A minibinder against an MXAN-0049 immunity protein domain

The target is an immunity MXAN-0049 domain-containing protein from Negativicutes, and the binder is a three-helix protein of 64 residues.

Target sequence: MKYYIMYAETAVEEYFKPNDMLKDELMEGCLNSEFQYLNHEAIESEISEDGGLEFPDFVISGCVPLISDKFKRLLDDLKVDNLFYKPIIFTFNSLGIKEYYYLALPPRINCLNWDESNIQAEENEFLTEGELIQEAEDIVINDYAVGNYKIFKLANVTNQEIIVTEEIKNIIEEAKLENVYFAELKGVD

Starting binder: RRRDLRAFYAFLELRRNIRIKLRDGGDPEELLKFVERYLGRNFKDARFREYFMEEFREIIEKKQ

The structures are computed, and every outcome is a prediction rather than a measured affinity.

The starting design lays its first helix across an acidic surface. Binder R3, R6, R15 and R19 form salt bridges with target carboxylates, while binder F8 and Y9 rest against largely nonpolar patches. The second helix lies by the target loop around A11, and the third joins the binder's N-terminal end around target F126. Each round mutates the current lead, the best design so far, and mutations always refer to the binder.

1. D4→R + A7→Q: predicted affinity is sharply down, and the binder cannot be placed reliably. In the lead, both residues touch target F126, and binder D4 makes a backbone hydrogen bond to it. Longer polar side chains may crowd this ring, though either mutation could be responsible.

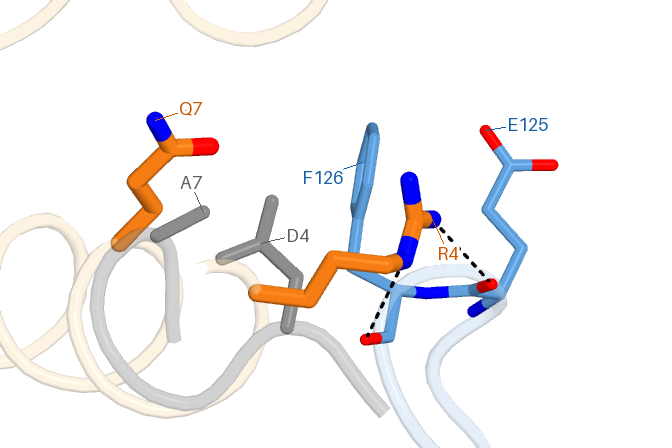
D4→R + A7→Q near target E125 and F126, with old side chains gray, new ones orange and target residues blue. Throughout, dashed lines are the polar contacts of just the one model drawn; a bond that most other predictions lack is treated as absent in the text.

2. What E13→R + F52→W does is greatly reduce predicted binding, leaving the pose uncertain. Binder E13 sits against target T10 and I60 and hydrogen-bonds to the G62 backbone, an interaction that a longer, oppositely charged arginine is unlikely to reproduce. Binder F52, in the third helix, touches target F126, where tryptophan may be too bulky.

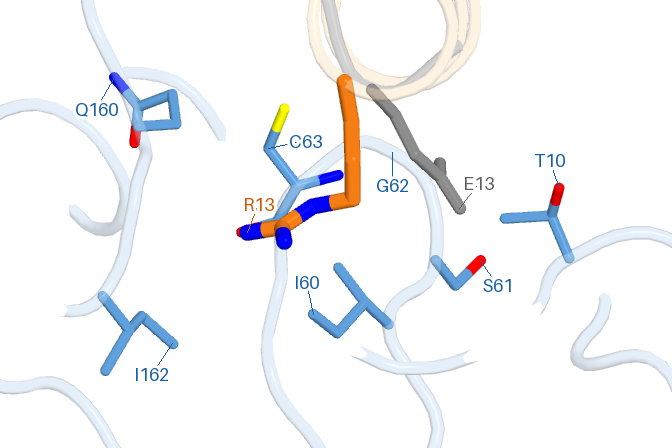
E13→R near target T10, I60 and G62, with the variant laid onto the earlier design's pose.

3. Against the current lead, L5→V + F8→I lowers predicted affinity substantially. Valine keeps the contact with target E28. Isoleucine keeps target L127 and reaches F126, but loses N124 and I133, and neighboring contacts rearrange. It may fill the site less well than a flat ring, and both new residues are β-branched, which helices tend to disfavor.

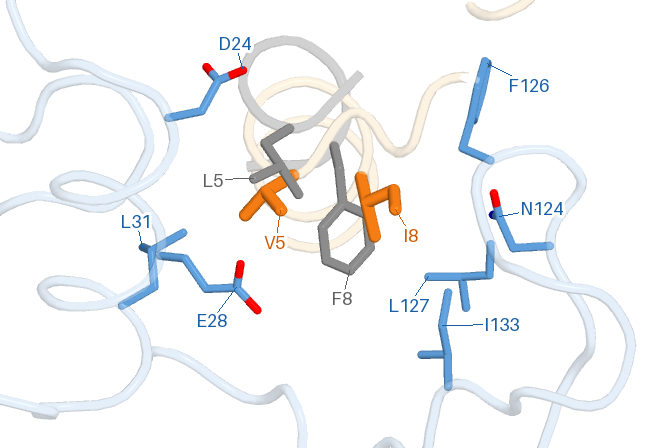
L5→V + F8→I near target E28, N124, F126, L127 and I133.

4. L12→Y + R16→K: predicted affinity is down. Binder L12, midway along the first helix, only grazes target C63 and T158. Tyrosine contacts target C63, N159 and Q160 and hydrogen-bonds to E135 and E161, while lysine still touches E161 as arginine did. Binder R15 loses some contact with target E135, but the otherwise richer contacts do not explain the decline.

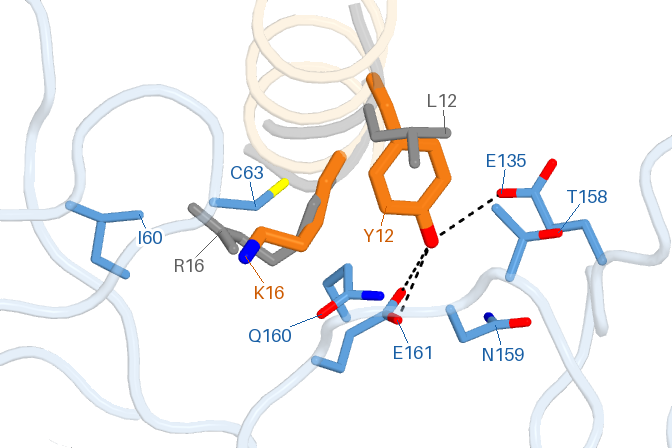
L12→Y + R16→K near target C63, E135, Q160 and E161.

5. F34→M + N42→F leaves predicted binding about as it was, so the lead stays. In the second helix, methionine only brushes target A11, where the ring made firmer contact. Phenylalanine at 42 trades a hydrogen bond to target K17 for packing against it. This edge seems tolerant, unless the effects cancel.

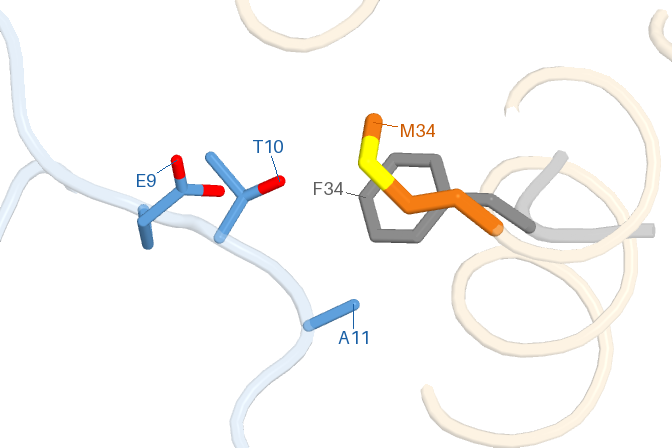
F34→M near target E9, T10 and A11.

6. Relative to the lead, F8→W + L12→A lowers expected affinity. Tryptophan retains target L127 and I133 but loses N124, and alanine makes no lasting contact. Binder R3 also loses its salt bridges, and binder D4 its bond to target F126, so the larger ring may be displacing the N-terminal end.

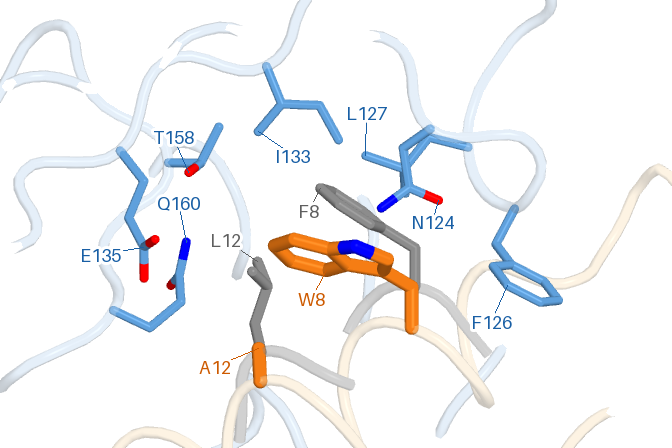
F8→W + L12→A near target N124, L127, I133 and T158.

7. R3→F + K21→L: predicted affinity is far down, with no dependable binding mode. Binder R3, in the N-terminal loop, pairs with target E28 and E131, and binder K21, late in the first helix, pairs with target E9. Nonpolar replacements cannot make these salt bridges, which plausibly accounts for the fall.

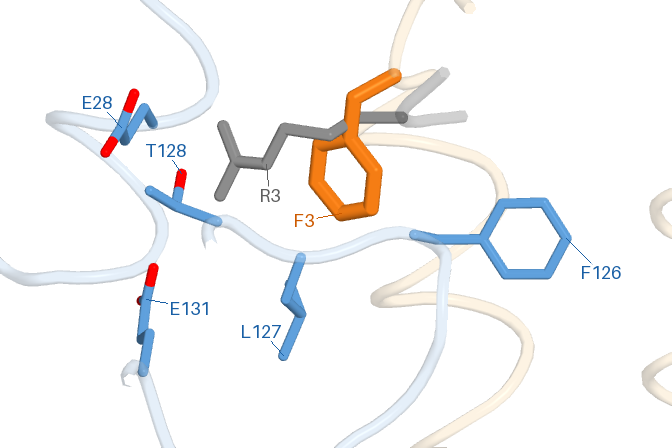
R3→F near target E28, L127 and E131.

8. What L12→Q + R16→D does is boost predicted binding, and this becomes the current lead. Glutamine sits against target C63 and T158 and hydrogen-bonds to E135, perhaps supplying a polar partner without tyrosine's bulk. Aspartate lies close to the like charges of target E135 and E161, yet bonds to the Q160 backbone. Binder R19 gains a salt bridge to target E161, possibly because the neighboring arginine is gone, and binder E13 gains a bond to the target's C63 backbone. Neither mutation can be credited alone.

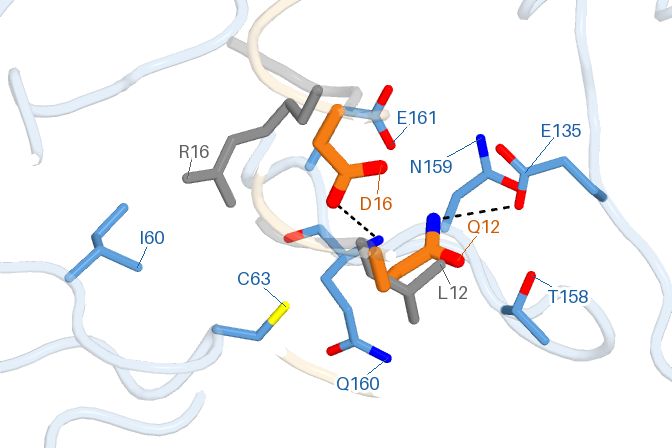
L12→Q + R16→D near target C63, E135, T158, Q160 and E161.

9. With the new lead as baseline, R3→E + F34→L lowers predicted affinity steeply. Glutamate makes no stable contact where arginine bridged target E28 and E131, consistent with charge repulsion. The bonds from binder D4 to target F126 and binder Q12 to target E135 also vanish. Leucine only skims target A11, but so did methionine in round 5, making position 3 the likelier cause.

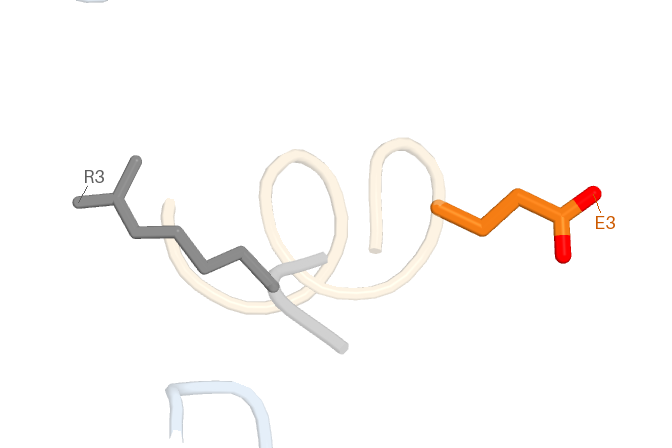
R3→E, with the old binder laid onto the new pose and no target residue close enough to draw.

10. F8→S + I20→N: predicted affinity is sharply down, and no trustworthy pose emerges. Binder F8 covers target L127 and I133, while binder I20, farther along the same helix, covers target I5 and Y7. Small polar residues probably give up hydrophobic burial at both sites.

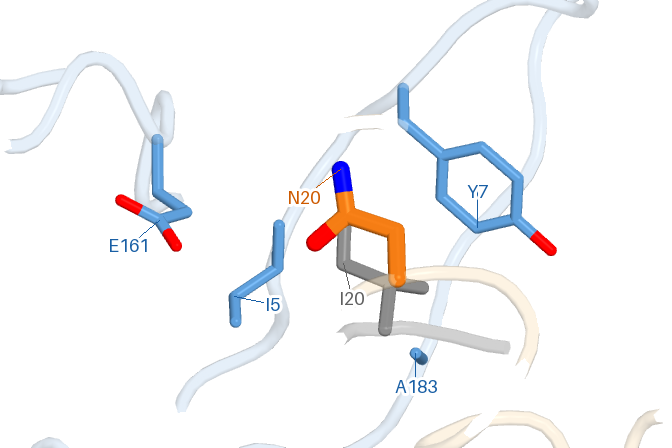
I20→N near target I5 and Y7.

11. R3→F + R15→K greatly reduces predicted binding and leaves the placement unresolved. Position 3 again loses its charge. Binder R15, in the first helix, spans target E122 and E135; lysine is still positive but lacks the broad guanidinium group suited to engaging both. Its share of the loss is unknown.

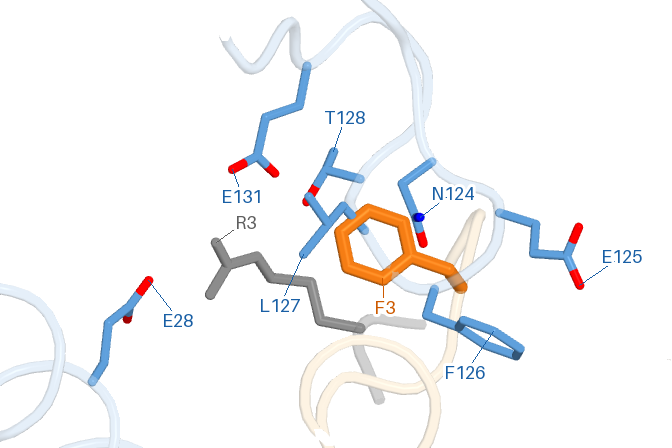
R3→F near target E28, L127 and E131, with the variant laid onto the earlier design's pose.

12. Compared with the lead, R19→H + R41→N lowers expected affinity heavily, again without a reliable pose. Binder R19 bridges target E135 and E161. Binder R41 reaches from the second helix to hydrogen-bond with the backbone of target V12, Y15 and F16. Both replacements are shorter and largely uncharged, so they probably cannot sustain these interactions.

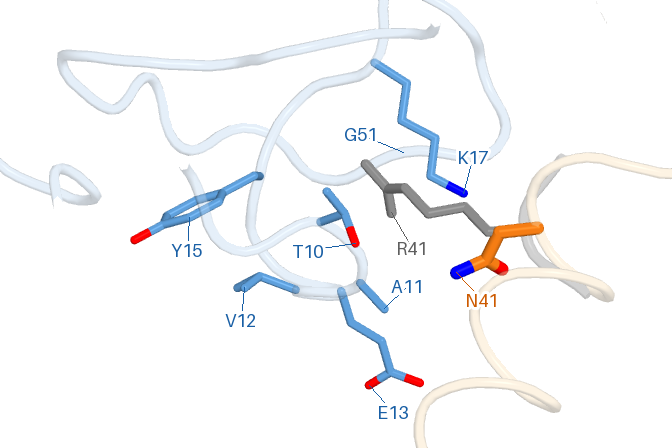
R41→N near target V12, Y15 and K17.

13. D24→L + F48→L: predicted affinity is up, and both mutations join the lead. Binder D24, late in the first helix, hardly reaches target A183, whereas leucine settles against both A183 and Y7, a natural fit for a nonpolar patch. Leucine at 48 keeps the contact with target F126, which binder Y51 now touches too, and binder E55 no longer sits close to the like-charged target E125. Position 24 offers the clearest explanation, but is not tested alone.

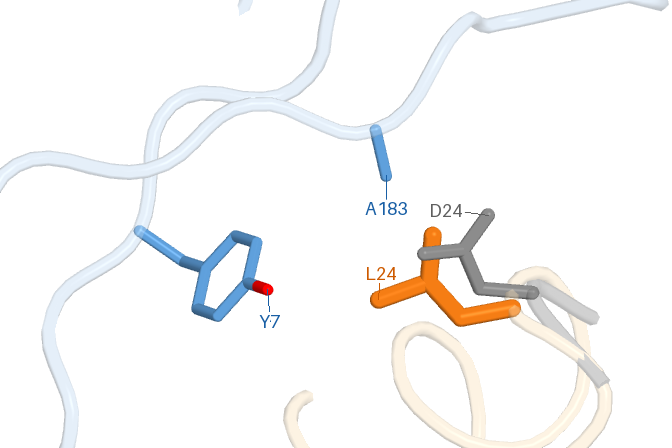
D24→L near target Y7 and A183.

14. What D16→Q + R37→H does is leave predicted binding roughly unchanged, and the lead stands. Glutamine removes the charge clash and bonds to the backbone of target Q160 and E161. Histidine, in the second helix, bonds to the backbone of target A11, which arginine scarcely touched. However, binder Q12 loses its packing with target C63 and T158, perhaps offsetting these gains.

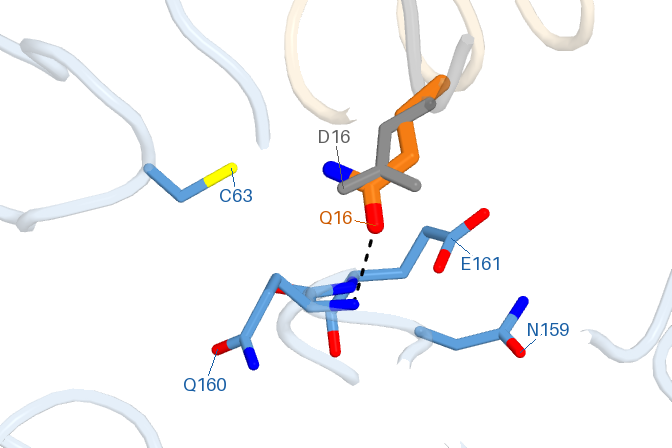
D16→Q near target N159, Q160 and E161.

15. Against the lead, R3→F + R6→A lowers predicted affinity. Phenylalanine finds target F126 but forfeits the bridges to E28 and E131. Alanine, early in the first helix, gives up the bridges to target D20 and D24 and a bond to the L22 backbone. Binder R1 also loses contacts around target E125. The pose survives here, so R3→F need not abolish it.

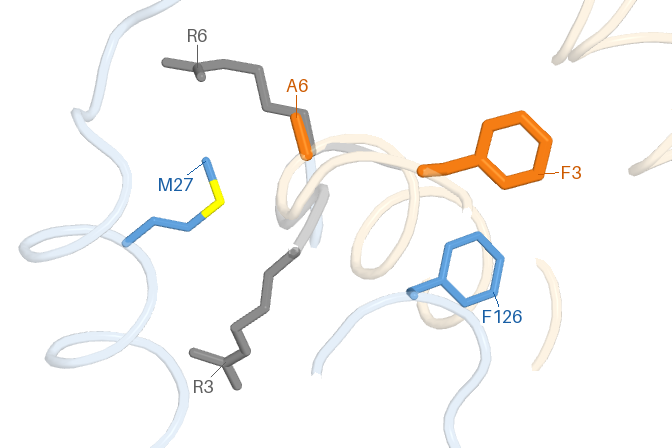
R3→F + R6→A near target M27 and F126, with the old binder laid onto the new pose.

16. R1→G + R2→S: predicted affinity is about flat, and the lead is kept. Glycine drops binder R1's hydrogen bonds to the backbone of target N124, E125 and L127, while position 2 only grazes target F126 either way. Contacts at a flexible chain end may be worth less than they appear.

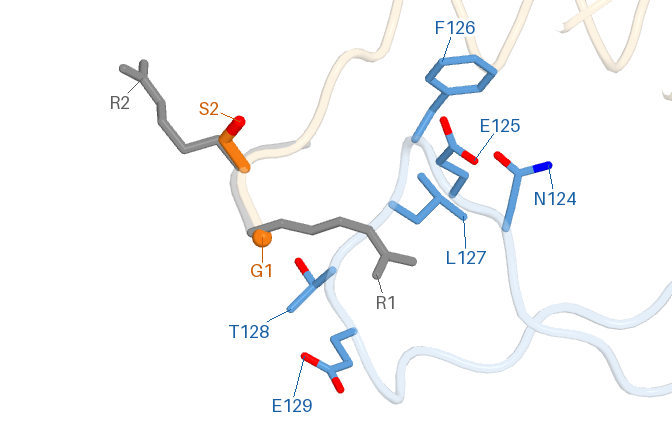
R1→G + R2→S near target N124, E125, F126 and L127.

The best design is the lead from round 13, carrying L12→Q + R16→D + D24→L + F48→L. It has a confidently modelled interface and is predicted to bind far better than the start.

Final binder: RRRDLRAFYAFQELRDNIRIKLRLGGDPEELLKFVERYLGRNFKDARLREYFMEEFREIIEKKQ

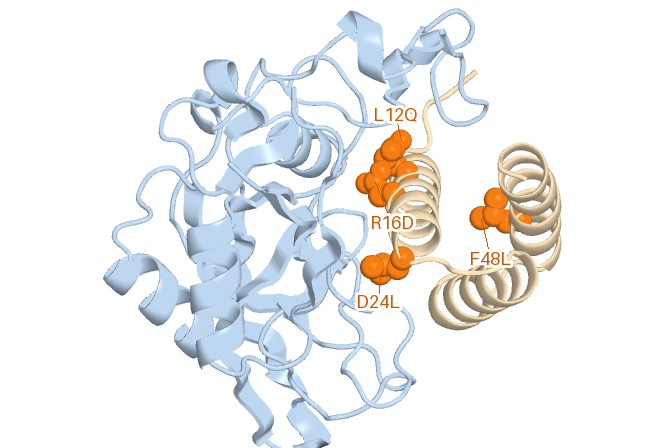
The final complex, with the target pale blue, the binder pale orange and side chains that differ from the start as orange spheres.

Since all mutations come in pairs, preferences at single positions remain inferences. The predictions favor a first helix that matches the target's acidic patches with positive charge: binder R3 for target E28 and E131, R6 for D20 and D24, R15 for E122 and E135, and R19 for E135 and E161. They also favor retaining binder K21 beside target E9, and binder E13 and R41 as hydrogen-bond partners for the target backbone.

Among these polar contacts, the favored designs place phenylalanine at binder position 8 against target L127 and I133, and aliphatic residues at 20 and 24 around target Y7. Glutamine suits binder position 12 when paired with aspartate or glutamine at 16. Around target F126, they keep binder D4, A7 and F52 and accept leucine at 48. Binder positions 1, 2, 34, 37 and 42 appear more forgiving.

The predictions argue against removing or reversing the paired charges, resizing the ring at position 8, making the hydrophobic contacts polar, or adding bulk around target F126.